The target is a DUF2218 domain-containing protein from Acidiphilium acidophilum.

Target sequence: MATTSAAKLETASAGRYLGQFCKHFAHRVPVNLAESGNAGIVTFDGGICTLRADDTALALRLDAATTEDAERFQGVIERHLARFAFREAPSLVWQISA

Starting binder: GFEGLSEEEKEELRRRYLRLVRIAIRILRRKWPKLAEMYEEMAEQAEREGEDAEYAQQLLREVIRDVLIAYFDPEAWWQ

In silico complex, binder last:
Amino acid sequence: MATTSAAKLETASAGRYLGQFCKHFAHRVPVNLAESGNAGIVTFDGGICTLRADDTALALRLDAATTEDAERFQGVIERHLARFAFREAPSLVWQISA
Amino acid sequence: GFEGLSEEEKEELRRRYLRLVRIAIRILRRKWPKLAEMYEEMAEQAEREGEDAEYAQQLLREVIRDVLIAYFDPEAWWQ
């Protein structure tokens, strides 16, 4: 069943993390990064991650083809944000919808 | 932590870690040049902003992880 998940990381460094996250995957998957640096899309096989940044937060949306893909890509997103935002020790809470 | 070290010792560790980061980036560039470019930007930013030895150590761990993936298990790029 296709699944939509959303999470938000409160941070003053959202634009930095958005750029790092998108650029980290660009060598392997399609990535679209807005010129402003405040929006991006990473297209995984079986899931699409949409990122938006403002001065206070990094917002993430994950559209996955299956519930299993949603869980897998949530883990991918969390692990990579933890790498880029390691000083903040990010903890994402996913809000799931169908 | 680095709490048992003088400021001079911390600065020497910072320089040593950043030097190793640049070596690791050079190794990564042979397999994944775009990813190496991103890490070079991170390393340059760390120097400009005066990030400490703990940051430099973590950056080294991240680059080495991607070097190991690129050379020994490239299908794990998503990890």

All structures and changes in binding described here were computed, not measured.

## Step 1: W32R+Q58W

W32R+Q58W underperformed in silico against the template, the best design so far and initially the starting binder. Binder W32 had rested against target H27, whereas arginine lost that contact and sat near target R28, a like charge. W58 extended the glutamine's contact with target F86 to R83 and F84 and hydrogen-bonded to the R83 backbone. The loss at position 32 may have outweighed these additions.

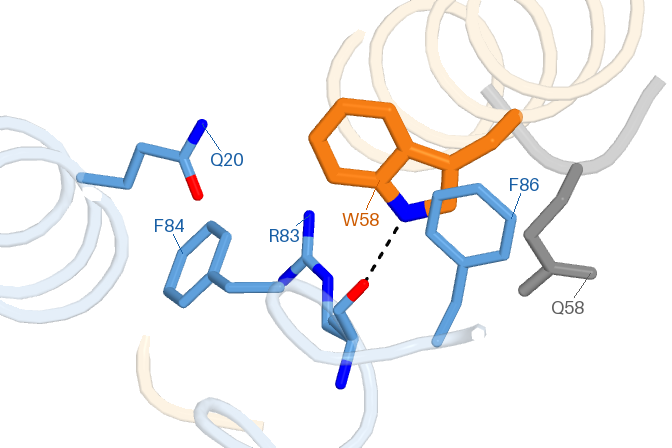
Q58W beside target Q20, R83, F84 and F86, with the old side chain gray, the new one orange and target residues blue. Here and below, any dashes link polar atoms that lie close in one sampled model; the discussion ignores those that don't recur across predictions.

## Step 2: D52E

D52E was predicted to diminish binding. The binder's loop aspartate had formed a salt bridge with target R87, which glutamate only grazed. With charge unchanged, the extra methylene probably misplaced the carboxylate.

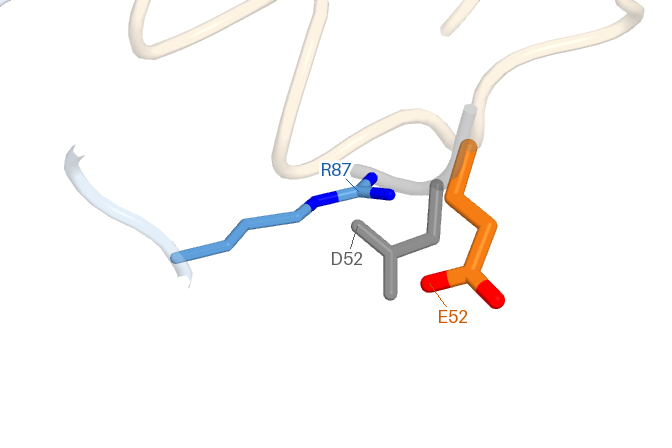
D52E with target R87.

## Step 3: E51K+R65W

E51K+R65W came out far behind in the prediction, with no reliable binding mode. Binder E51 had paired with target R87, which lysine would be expected to repel. In helix 3, tryptophan removed a like charge near target R83 but added considerable bulk. Either edit could have been responsible.

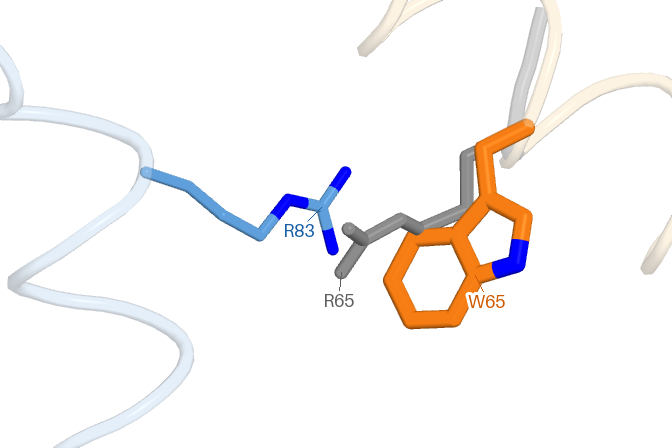
R65W overlaid on the template's pose, with target R83.

## Step 4: L35I+R65K

L35I+R65K left predicted binding essentially unchanged. Isoleucine in binder helix 2 lay against target H24 and H27 as leucine had, and K65 touched target R83 while retaining the like charge. Both edits preserved side-chain character, and new contacts elsewhere brought no net benefit.

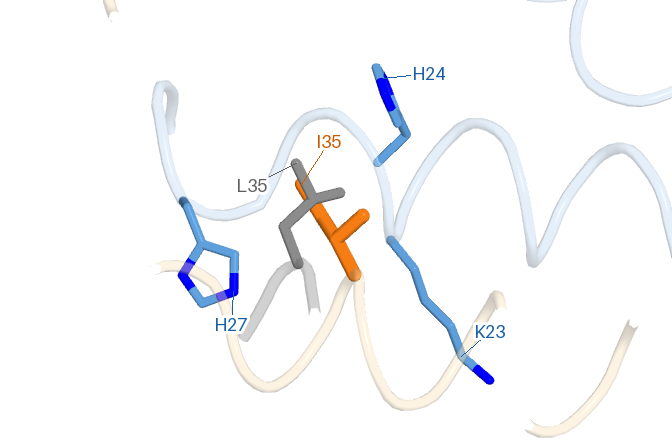
L35I with target K23, H24 and H27.

## Step 5: Q45L

Q45L was computed to be strongly unfavorable. The glutamine in binder helix 2 had only brushed target R16 and Q20, yet leucine left the complex without a dependable pose. A hydrophobic group may suit these polar neighbors poorly, although such light contacts do not account for so large an effect.

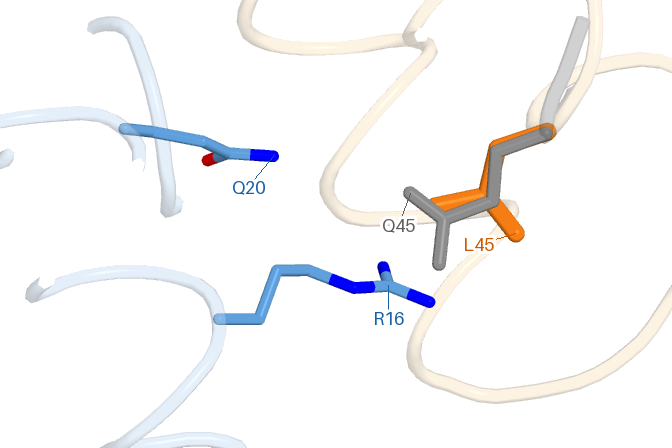
Q45L overlaid on the template's pose, with target R16 and Q20.

## Step 6: W77R

The predicted effect of W77R was strongly negative. The tryptophan in binder helix 4 had nestled against target F25, R28 and V29, and the variant could not be placed with confidence. Arginine presumably both gave up aromatic packing and brought positive charge close to target R28.

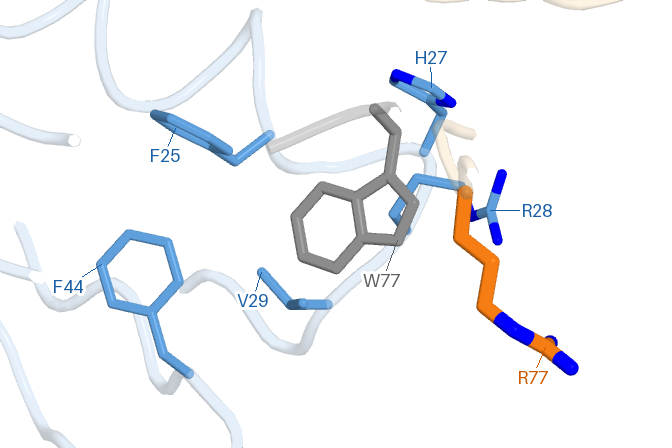
W77R overlaid on the template's pose, with target F25, H27, R28, V29 and F44.

## Step 7: L35N+Y55W

L35N+Y55W underperformed in silico. Binder position 35 traded packing against target H24 and H27 for a hydrogen bond to H24, while W55 kept the tyrosine's contacts with target F86 and R87. Binder K34, D66 and P74 also lost interactions, though E37 gained a salt bridge with target K23. Lost nonpolar contact at position 35 was a plausible cause, but was not tested alone.

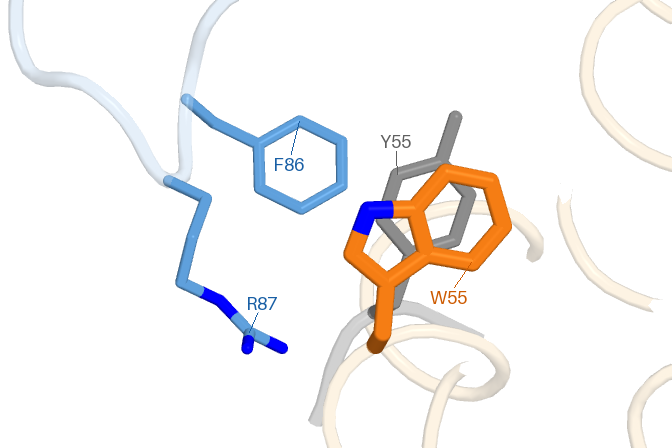
Y55W with target F86 and R87.

## Step 8: Y39R

Y39R was predicted to diminish binding, and its pose was uncertain. The tyrosine in binder helix 2 had hydrogen-bonded to target R83. An arginine side chain cannot accept a hydrogen bond from another arginine and would probably repel it.

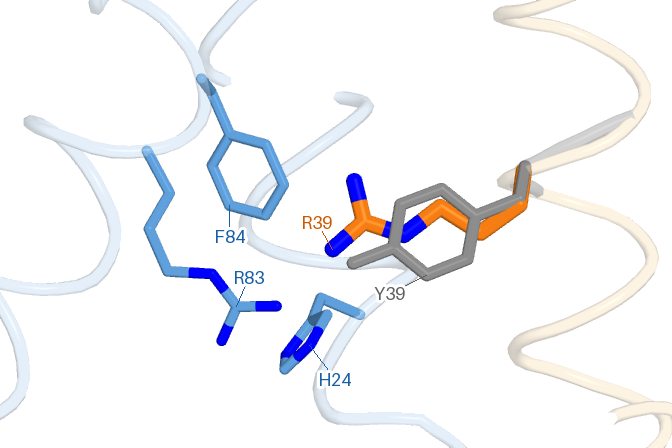
Y39R overlaid on the template's pose, with target H24, R83 and F84.

## Step 9: E41L+E51D

E41L+E51D came out behind in the prediction, again without a trustworthy pose. Binder E41 and E51 had formed salt bridges with target K23 and R87, respectively. Leucine could not maintain the first, and the shorter aspartate may have fallen short of the second.

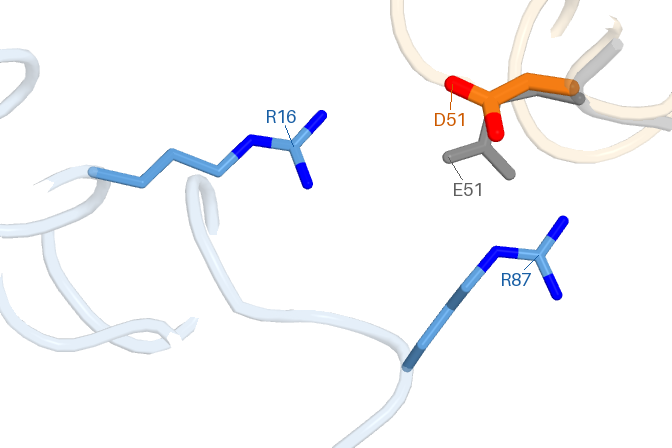
E51D with target R16 and R87.

## Step 10: E75R

The predicted effect of E75R was neutral. The glutamate in binder helix 4 had made only glancing contact with target R28, and arginine found no stable partner. Charge reversal was apparently tolerated because the position contributed little.

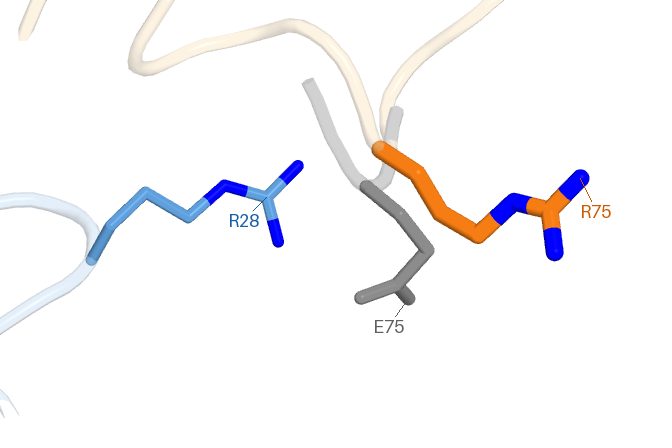
E75R with target R28.

## Step 11: Q45D

Q45D performed on a par with the template in silico. Aspartate gave up the binder's faint contacts with target R16 and Q20 and formed no lasting replacement. Set against Q45L, this suggested that polarity mattered more here than a particular contact.

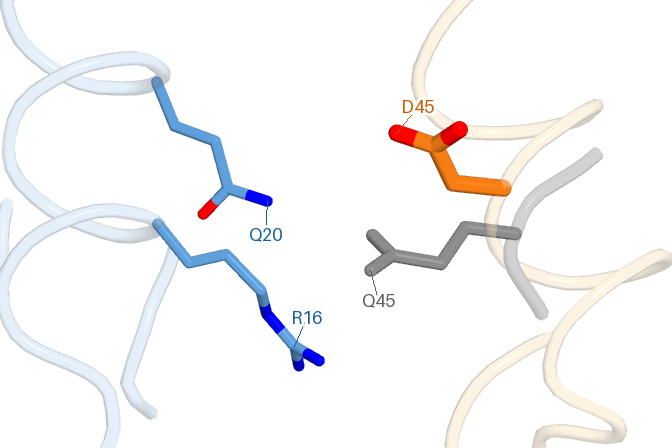
Q45D with target R16 and Q20.

## Step 12: E41Q+E49W

E41Q+E49W came out level in the prediction. Binder Q41 replaced the salt bridge to target K23 with a hydrogen bond, while W49 lost the bridge to target R16. The binder's E51 bridge to target R87 also disappeared. New contacts from binder M42 to target F84 and from W78 to the target's H80, through a backbone hydrogen bond, may have compensated.

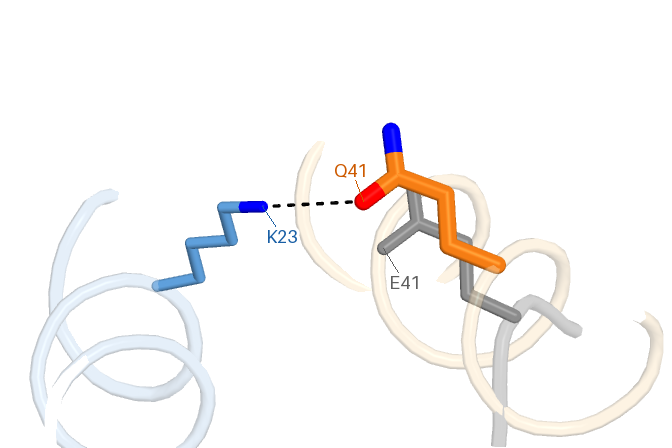
E41Q with target K23.

## Step 13: R16E+Q58R

R16E+Q58R was predicted to boost binding and became the template. Binder position 16, in helix 1, had no persistent target contact before or after, and R58 lay against target F86 as glutamine had. Binder M42 reached target F84, and binder W78 and Q79 gained backbone hydrogen bonds with target H80 and R79, respectively. Arginine can stack on aromatic rings, and E16 might suit a basic target at long range, but neither edit was isolated.

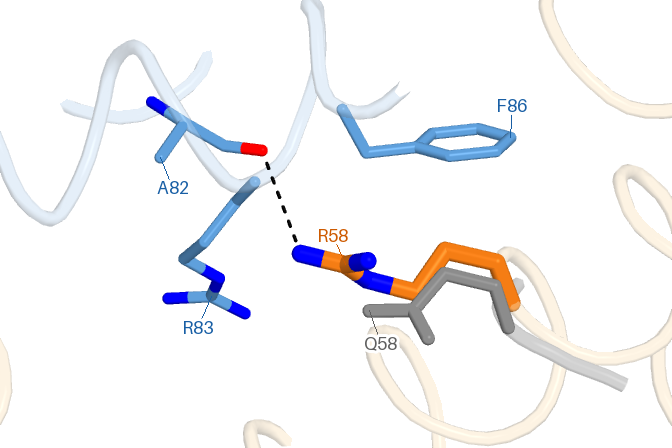
Q58R with target A82, R83 and F86.

## Step 14: W32E+R58I

W32E+R58I was computed to be unfavorable. Binder E32 still touched target H27 and added a salt bridge with R28, while I58 still met target F86. The contacts did not explain the decline, although both edits reduced the flat surface available to cover a target ring.

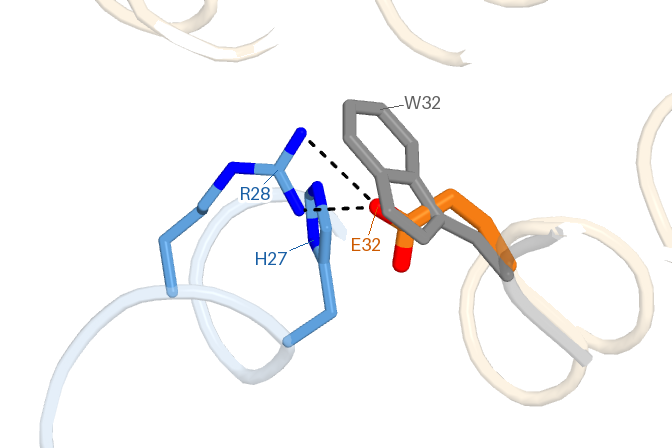
W32E with target H27 and R28.

## Step 15: V21A

V21A outperformed the template by a wide margin in silico and was carried forward. Neither side chain, in binder helix 1, made steady contact with the target. Binder M42 lost target Q20 and gained F86, and binder Q45 packed against and hydrogen-bonded to target R16, while binder D66 and W77 each lost a contact. The smaller residue may have let the helices settle differently, an indirect effect that the contacts alone could not establish.

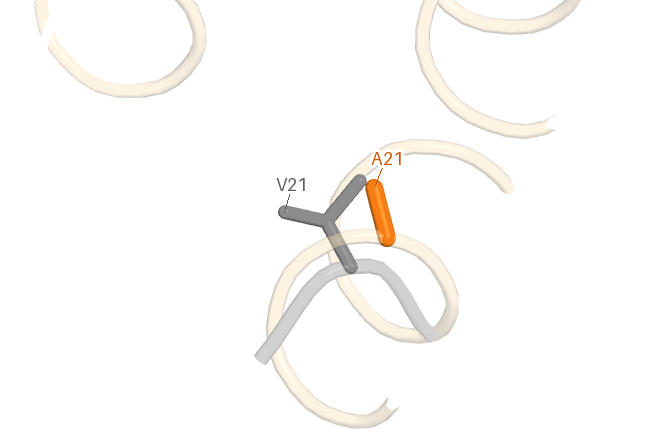
V21A, with no target residue near enough to be drawn.

## Step 16: G4D+Q45E

The predicted effect of G4D+Q45E was negative. Binder position 4, in the N-terminal loop, stayed clear of the target, and E45 turned the hydrogen bond with target R16 into a salt bridge. The contacts gave no reason for the loss, which could have come from replacing the flexible glycine.

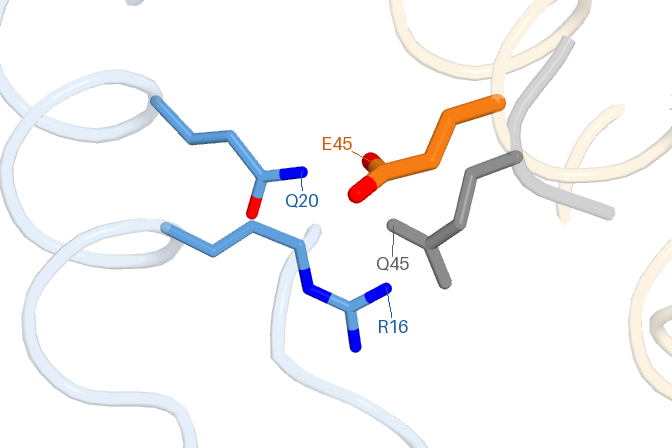
Q45E with target R16 and Q20.

## Step 17: E37Q+E49P

E37Q+E49P was predicted to diminish binding sharply. The binder's salt bridges from E37 to target K23 and from E49 to target R16 both vanished, along with contacts from binder M42, Q45 and E51. Since losing the E49 bridge had been tolerated in step 12, distortion of helix 2 by proline, loss of the E37 charge, or both seemed likelier causes.

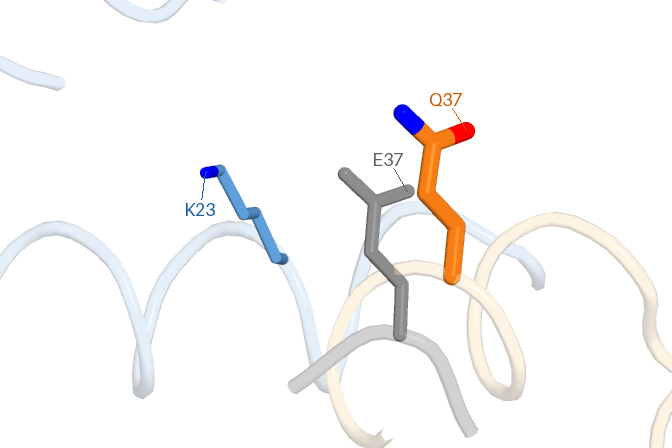
E37Q with target K23.

## Step 18: Q45N+W77F

Q45N+W77F came out ahead in the prediction and was retained. Binder N45 stayed against target R16 without the hydrogen bond, and binder R48 now lay near that like charge. F77 preserved the tryptophan's packing against target H24, F25, H27, R28 and H80, and its backbone hydrogen bond with H80. The smaller ring apparently sufficed, but the contacts did not reveal which edit helped.

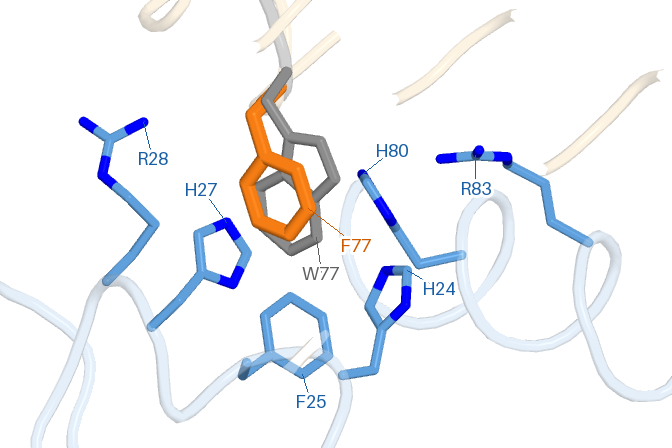
W77F with target H24, F25, H27, R28, H80 and R83.

## The final design

The best design carried R16E+V21A+Q45N+Q58R+W77F. It had a confidently modelled interface and was predicted to bind far better than the starting binder.

Final binder: GFEGLSEEEKEELRREYLRLARIAIRILRRKWPKLAEMYEEMAENAEREGEDAEYAQRLLREVIRDVLIAYFDPEAFWQ

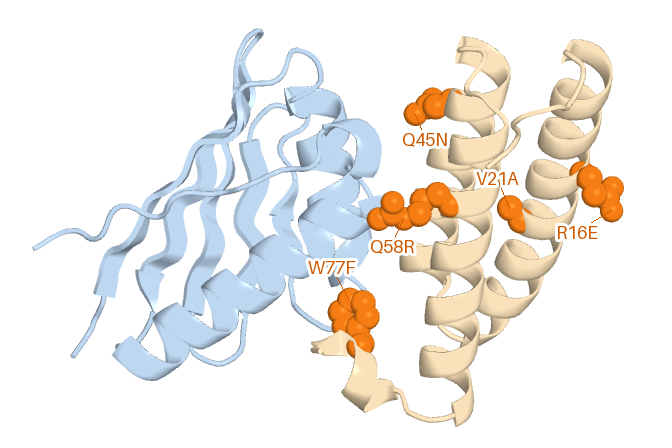
The final complex, with the target pale blue, the binder pale orange and side chains that differ from the start as orange spheres.

## What the target favored

The predictions favored nonpolar packing combined with acidic partners for the target's basic residues. Binder position 77 preferred an aromatic ring against target F25 and its neighbors, with W78 alongside reaching target V29, F44 and V76. Binder W32 and a hydrophobic residue at 35 covered target H27, M38 and M42 met target F84, and Y55 and R58 covered target F86.

Target R83 was engaged by binder Y39, E62 and D66, and target R87 by binder E51 and D52, with aspartate preferred at 52. Target K23 accepted glutamate or glutamine at binder position 41. Polar residues were tolerated at binder position 45, and alanine was strongly favored over valine at 21, away from the interface.

The predictions argued against arginine at binder positions 39 and 77 and leucine at 45, and, from paired edits only, against replacing W32 or E51 or placing proline at 49. An added salt bridge did not by itself guarantee better predicted binding.